How can a binder cover exposed hydrophobic side chains without burying the neighboring charged and polar groups unpaired? That is the problem at this site, a patch of helices and glycine-rich loops on an IrrE N-terminal-like domain-containing protein from Gammaproteobacteria. The binder is a nanobody, numbered sequentially along its chain. All structures and binding effects here, however believable, are computed and not measured.

Target sequence: MEKAINTILNFFDEISLPYQLVHLDDKTFLPGIKIDNGGLLIDTEKLLHPGDLLHEAGHIAINPPADRTELSGDMKYAGHTGAEETAAIAWSYAACKYINLDVTVLFHKEGYKGGSSNMIDAFESGGGFGFPLLQYWQMCEANGTPEGYPKMKVWLRSN

Starting nanobody: QVQLVESGGGLVQAGDSLRVSCAGSGFEKSDDAMGWFRQAPGKEREFVASIIEDTPPLYADSVRGRFTISRDNAESMMYLQMNSLKPEDTAVYYCAAMVFEIGEGGYLVFLIYWGQGTQVTVSS

Here is the predicted structure of the unmutated complex.
Amino acid sequence: MEKAINTILNFFDEISLPYQLVHLDDKTFLPGIKIDNGGLLIDTEKLLHPGDLLHEAGHIAINPPADRTELSGDMKYAGHTGAEETAAIAWSYAACKYINLDVTVLFHKEGYKGGSSNMIDAFESGGGFGFPLLQYWQMCEANGTPEGYPKMKVWLRSN
Amino acid sequence: QVQLVESGGGLVQAGDSLRVSCAGSGFEKSDDAMGWFRQAPGKEREFVASIIEDTPPLYADSVRGRFTISRDNAESMMYLQMNSLKPEDTAVYYCAAMVFEIGEGGYLVFLIYWGQGTQVTVSS
């Protein structure tokens, strides 16, 4: 738990993804995590699954900078598209590979209603959706090349 | 419950066209993501094309300009029109769908469903 959290927070520092360590009074969509003004509010006492940090970071990362200040709270994600979810998951998988985090930390059994194995199999075999969107936004190259996905060129979408 | 069945594969000559189809059942949402992947013998499965809500269709570089993906939500069908086929397009073509479900606590769940595949063989 603590080692995985520190590894992830060091990665956020490296890519300049904004976050603050706080106490969250209210129940949140994901335990211990809330998006506020394009950054993460993290309550490490309430955080159950460190990999959820990467998933939420992915949502911030794949939005244009102009849109990030409007990213707040769980309710704004109730209307986001399948494209955004697909891209955020692909981003979070690439992050796992970059920091050498076990993919089961991201695709934990309790977060995907028994679908974690399905997701792991898809991404590990080159069949995961979402990286073509990252490529379209010029964040990575196509998979199947030495410099291609899951390697990333940029971690935060520039426009 | 979600089922995907491909059809339309076959043997063709280089330069020919072929249209493969994917019939879906167990979902009716137009905002689900669908796509085509392929796997040649001895190779990893590779992305071919996708159709995802609110984005233009996306294509692998190796097929862009030759292949066109389309979707008929009323018939629950997805198509891949493959023009100017080359021997390197020989593969089993898989239809895939990503289905989003709201889990407890509002967390989205991704599930990826695959068809059984249809063989496309392009002879030189």

## Trial 1: positions 100 and 107

What follows from two CDR3 edits, F to H at position 100 and Y to A at position 107? The pair is predicted to be tolerated without gain, so the starting design stays. H100 gives up the phenyl ring's contacts with target G82 and E85, while A107 leaves target L30 and G111 and only grazes F29. Neither ring seems essential at this stage.

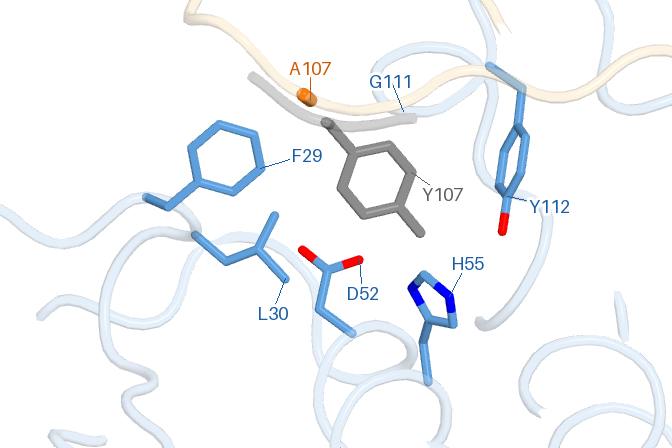
Y to A at position 107, with the old side chain gray, the new one orange, and target residues including F29, L30 and G111 blue. Each close-up shows one of several predicted models, with close polar atoms joined by dashes; the text follows the consensus of the predictions, so the two can differ.

## Trial 2: positions 106 and 110

How does CDR3 fare with G to R at position 106 and F to R at position 110? Predicted affinity rises, and both edits are kept. R106 rests against target F29, which the glycine only brushed. R110 makes just light contact with target E85, I89 and M119, where the phenylalanine sat, and with Y112. A positive charge may suit the neighborhood of E85, but neither edit can be credited alone.

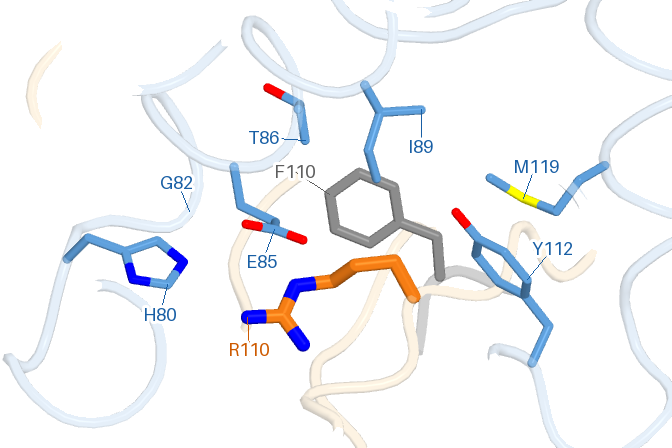
F to R at position 110, near target E85, I89, Y112 and M119.

## Trial 3: positions 102 and 112

What about I to E at position 102 and I to Y at position 112, both in CDR3? The calculation shows no real preference, and neither is adopted. E102 loses a faint contact with target K113. The new tyrosine keeps the backbone hydrogen bond to target N118, reaches G128 and F129, and hydrogen-bonds to the backbone of G127 and F129. Binder L111 meanwhile leaves target G115, so gains and losses may cancel.

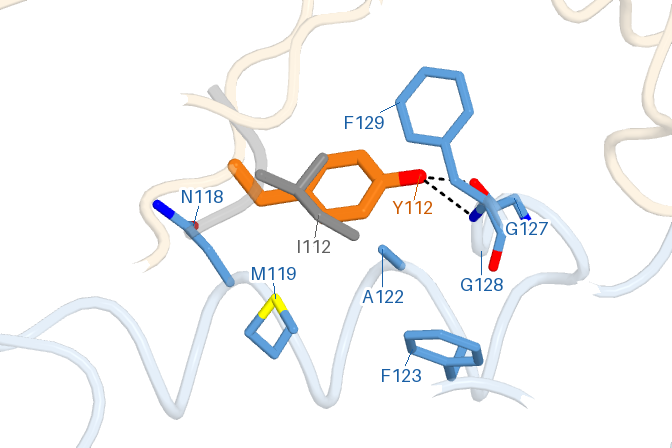
I to Y at position 112, beside target N118, A122 and G127 to F129.

## Trial 4: position 52

What does I to Y at position 52, in CDR2, do by itself? It is predicted to be advantageous and joins the best design so far. Tyrosine touches the same target residues as isoleucine, A83 and L133. Its broad ring may cover them more fully, though the contacts alone do not explain the gain.

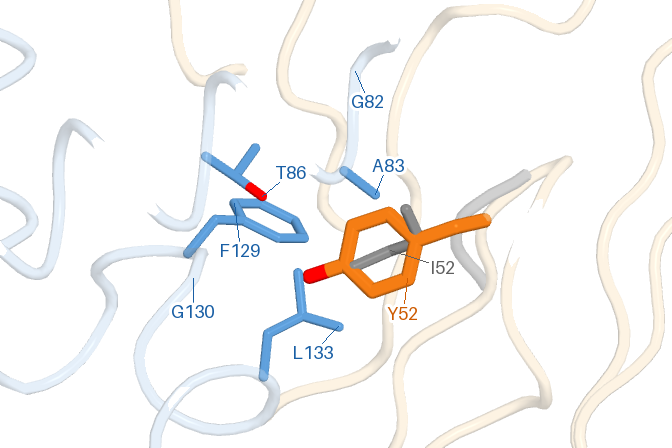
I to Y at position 52, near target A83, T86 and L133.

## Trial 5: positions 100 and 112

What happens with F to T at position 100 and I to L at position 112? This is a poorer predicted binder and is set aside. The short threonine loses target G82 and E85. L112 retains target N118 and M119 but leaves A122 and F129, and binder A96 also loses F129. A new salt bridge from binder E101 to target K113 apparently cannot offset the thinner hydrophobic contact.

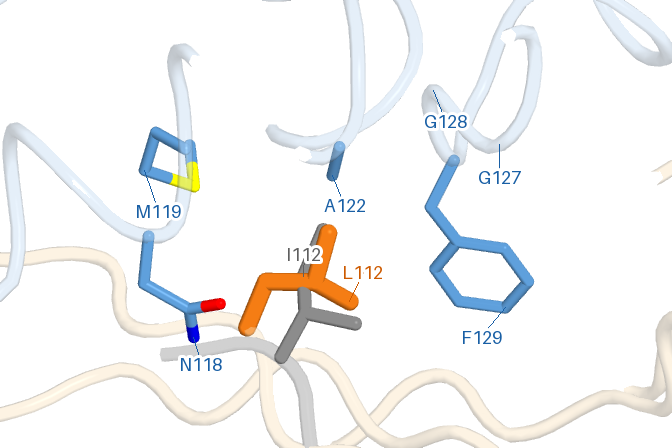
I to L at position 112, near target M119, A122 and F129.

## Trial 6: positions 106 and 112

Where do R to G at position 106 and I to V at position 112 lead? Predicted affinity falls, and both are dropped. In the best design so far, R106 lies against target T28 and F29, hydrogen-bonds to the T28 backbone and forms a salt bridge with D74. Glycine provides none of this. The smaller V112 also loses target M119, so either edit could be responsible.

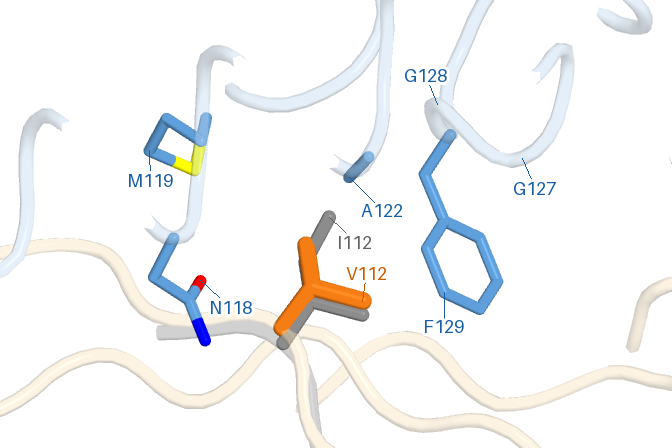
I to V at position 112, near target M119, A122 and F129.

## Trial 7: positions 111 and 112

How does the interface respond to L to D at position 111 and I to F at position 112? The calculation favors the pair, which is carried forward. D111 stays against target G115 and hydrogen-bonds to N118, whose amide suits a carboxylate. F112 gives up N118 and M119 to lie against target A122, G128 and F129.

The binder also shifts as a whole. Its Y52 leaves target L133, reaches G82 and hydrogen-bonds to T86, while its S50 meets F129. Target Y136 and L30 lose contacts. The benefit may come from either edit or from this new seating.

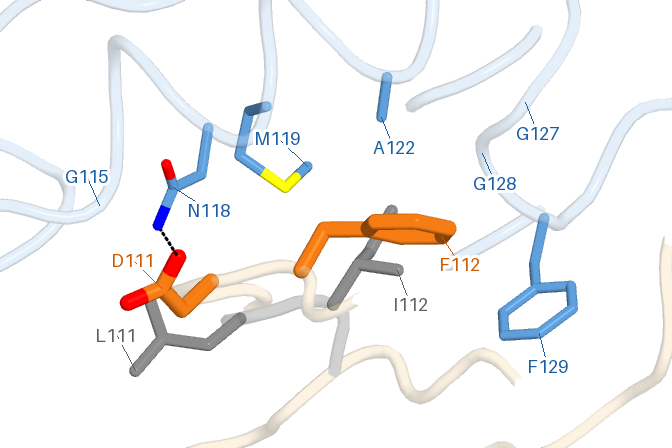
L to D at position 111 and I to F at position 112, with target G115, N118, A122 and F129.

## Trial 8: positions 100 and 103

What comes of F to L at position 100 with G to I at position 103? The result is a better predicted binder and becomes the best design so far. L100 preserves the ring's contacts with target G82, E85 and T86, and binder V109 now reaches T86 too, although E101 loses contact with target K113. I103 settles against target F29, which glycine scarcely reached. Covering that aromatic ring with a branched hydrocarbon is a plausible source of the gain.

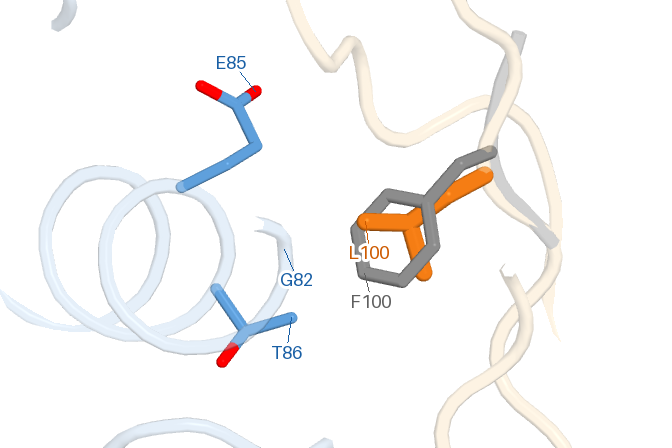
F to L at position 100, beside target G82, E85 and T86.

## Trial 9: positions 28 and 109

What is the effect of E to T at position 28, in CDR1, and V to L at position 109, in CDR3? The pair is predicted to be damaging and is not kept. Binder position 28 has no lasting target contact either way, which points toward 109. Leucine retains target I89 and M119 but loses T86 and E85, including the backbone hydrogen bond to E85. Binder L100 also loses both, suggesting that the longer side chain unsettles the loop.

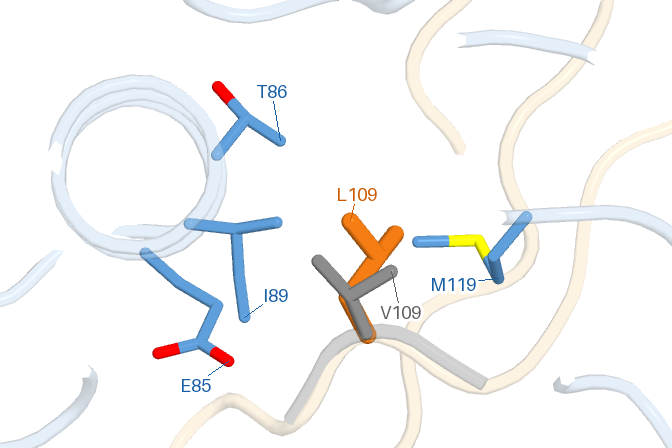
V to L at position 109, among target E85, T86, I89 and M119.

## Trial 10: positions 105 and 110

How does the loop take G to P at position 105 and R to I at position 110? Predicted affinity falls sharply, so both are discarded. R110 by now lies along target Y112 and K113 and hydrogen-bonds to the G111 backbone. Isoleucine keeps only K113, and removing the positive charge near that lysine brings no rescue. P105 trades a faint touch on target H80 for D74 and K76, but its rigid ring may distort the loop.

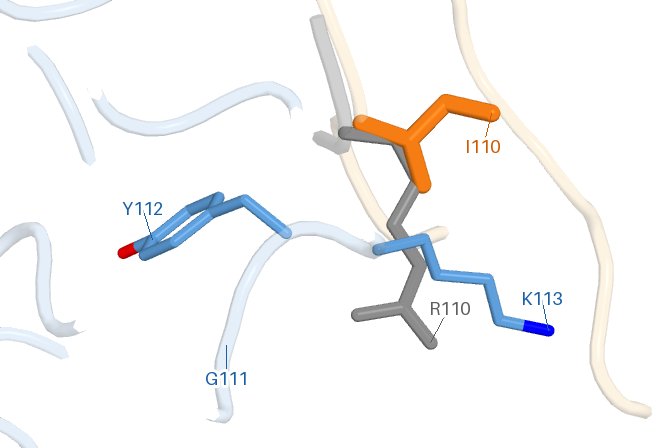
R to I at position 110, beside target G111, Y112 and K113.

## Trial 11: positions 52 and 109

What if Y to F at position 52 accompanies V to L at position 109? The calculation strongly disfavors this, and the best design so far stands. F52 still touches target G82, A83 and T86 but has no hydroxyl to bond with T86. L109 keeps its backbone bond to target E85 this time, yet binder L100 again loses E85 and T86. The drop exceeds that of trial 9, which suggests that the hydroxyl matters.

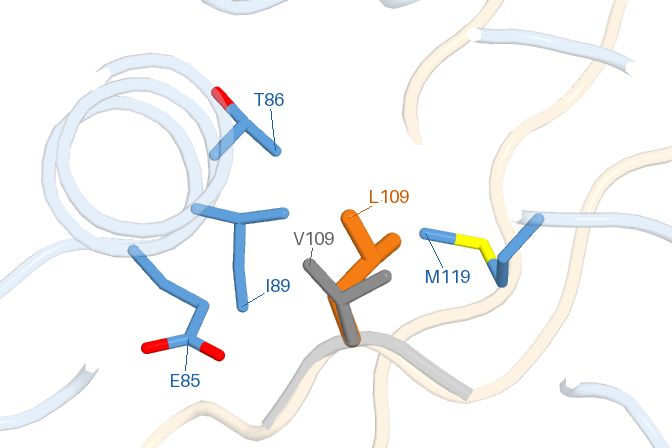
V to L at position 109, with target E85, T86, I89 and M119.

## Trial 12: positions 52 and 100

And Y to V at position 52 with L to Y at position 100? These edits give a poorer predicted binder and are left behind. V52 reaches only target A83. Y100 hydrogen-bonds to target T86 and the G82 backbone, but binder M98 and V109 lose T86. A hydroxyl supplied from CDR3 apparently does not make up for the lost contacts.

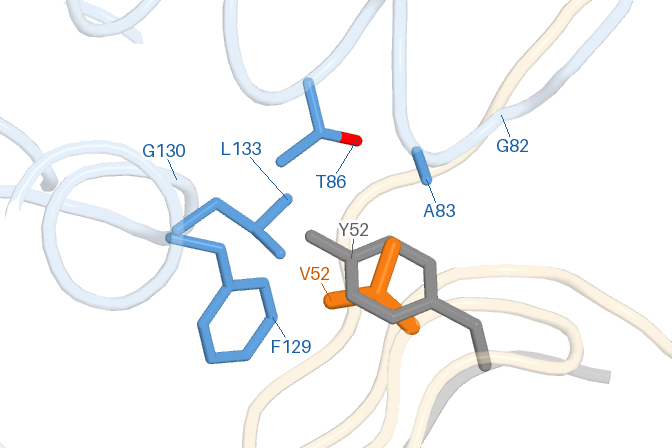
Y to V at position 52, near target G82, A83 and T86.

## Trial 13: positions 33 and 52

What results from A to I at position 33, in CDR1, and Y to N at position 52? The combination is disfavored by the calculation and goes no further. I33 keeps target F129 and adds T86, while N52 only skims A83. Asparagine can form hydrogen bonds but is probably too short to replace tyrosine here. Framework F37 also moves, trading target G127 and F131 for G126 and G128.

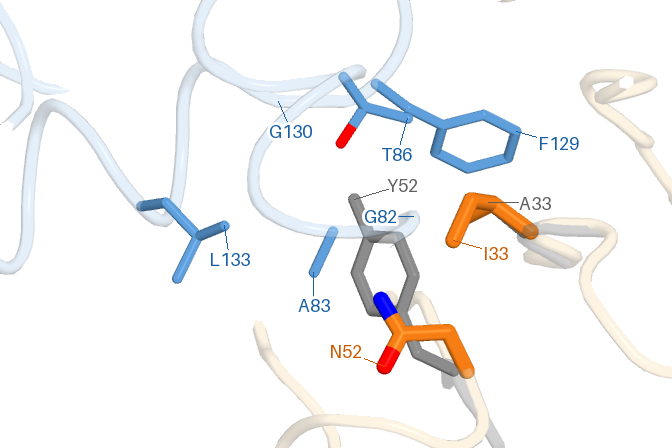
A to I at position 33 and Y to N at position 52, near target A83, T86 and F129.

## Trial 14: position 35

What does G to R at position 35, in CDR1, do alone? It is predicted to be severely damaging and is rejected. Arginine contacts target F129 more than glycine did, but binder A33 and S50 lose that ring, and Y52 loses target G82. Glycine probably leaves the space that F129 occupies, so a side chain here would crowd it out.

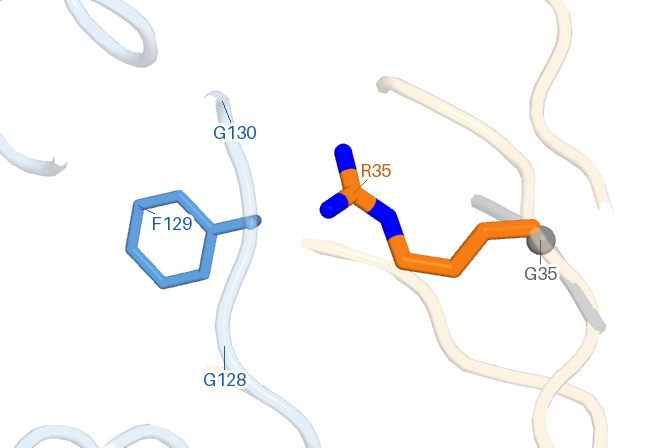
G to R at position 35, beside target G128, F129 and G130.

## Trial 15: positions 52 and 106

How do Y to W at position 52 and R to H at position 106 compare? Predicted affinity declines, and the best design so far is unchanged. W52 still hydrogen-bonds to target T86 but exchanges G82 for L133. H106 keeps target F29 while losing M75 and the arginine's salt bridge, now with E56. Shorter and mostly uncharged, histidine is a weak substitute for that pairing, though tryptophan may share the cost.

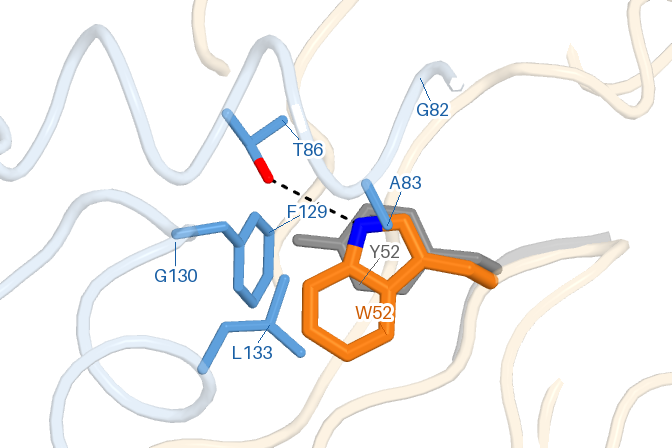
Y to W at position 52, near target G82, A83, T86 and L133.

## Trial 16: positions 35 and 112

What happens with G to L at position 35 and F to L at position 112? This is a much poorer predicted binder, and neither edit is kept. L35 meets target F129, and binder A33, S50 and Y52 lose the same contacts as with arginine, suggesting that bulk is the problem regardless of charge. L112 trades target A122 and G128 for N118 and M119, which may add to the loss.

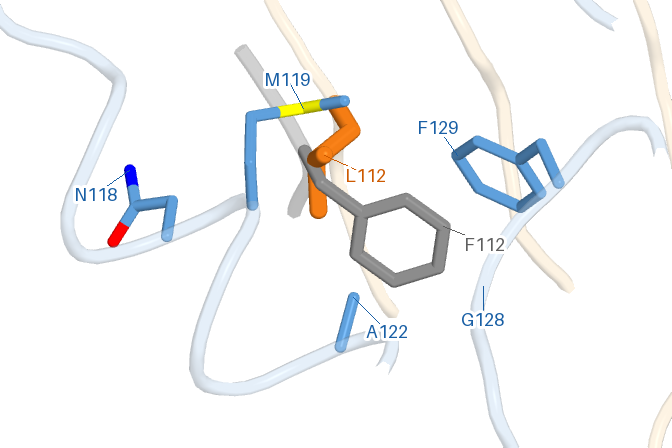
F to L at position 112, among target N118, M119, A122, G128 and F129.

## What the target wants

The best design overall comes from trial 8. It carries Y52, L100, I103, R106, R110, D111 and F112, and is a far better predicted binder than the start, with a confidently modelled interface.

Final nanobody: QVQLVESGGGLVQAGDSLRVSCAGSGFEKSDDAMGWFRQAPGKEREFVASIYEDTPPLYADSVRGRFTISRDNAESMMYLQMNSLKPEDTAVYYCAAMVLEIIEGRYLVRDFYWGQGTQVTVSS

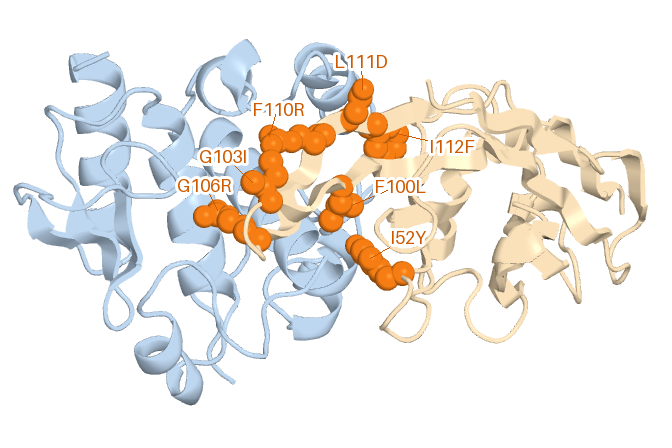
The whole final complex, with the target pale blue, the binder pale orange and side chains that differ from the start as orange spheres.

The predictions favor a roomy, largely hydrophobic cradle for target F129, lined by binder A33, F37, F47, S50, A96, M98 and F112, with glycine at position 35. Along the target helix from G82 to I89, they favor tyrosine at binder position 52, offering both a ring and a hydroxyl for T86, together with leucine at 100 and compact valine at 109.

Around the edges, they favor hydrophobic cover for target F29 from binder I103, and polar groups with partners: binder R106 with target E56, R110 with the target G111 backbone, and D111 with target N118. These preferences are less certain because they come from paired edits.

The predictions argue against bulk at binder position 35, leucine at 109, replacing Y52 or R106, and combining proline at 105 with isoleucine at 110. Above all, they warn against adding one contact at the expense of its neighbors.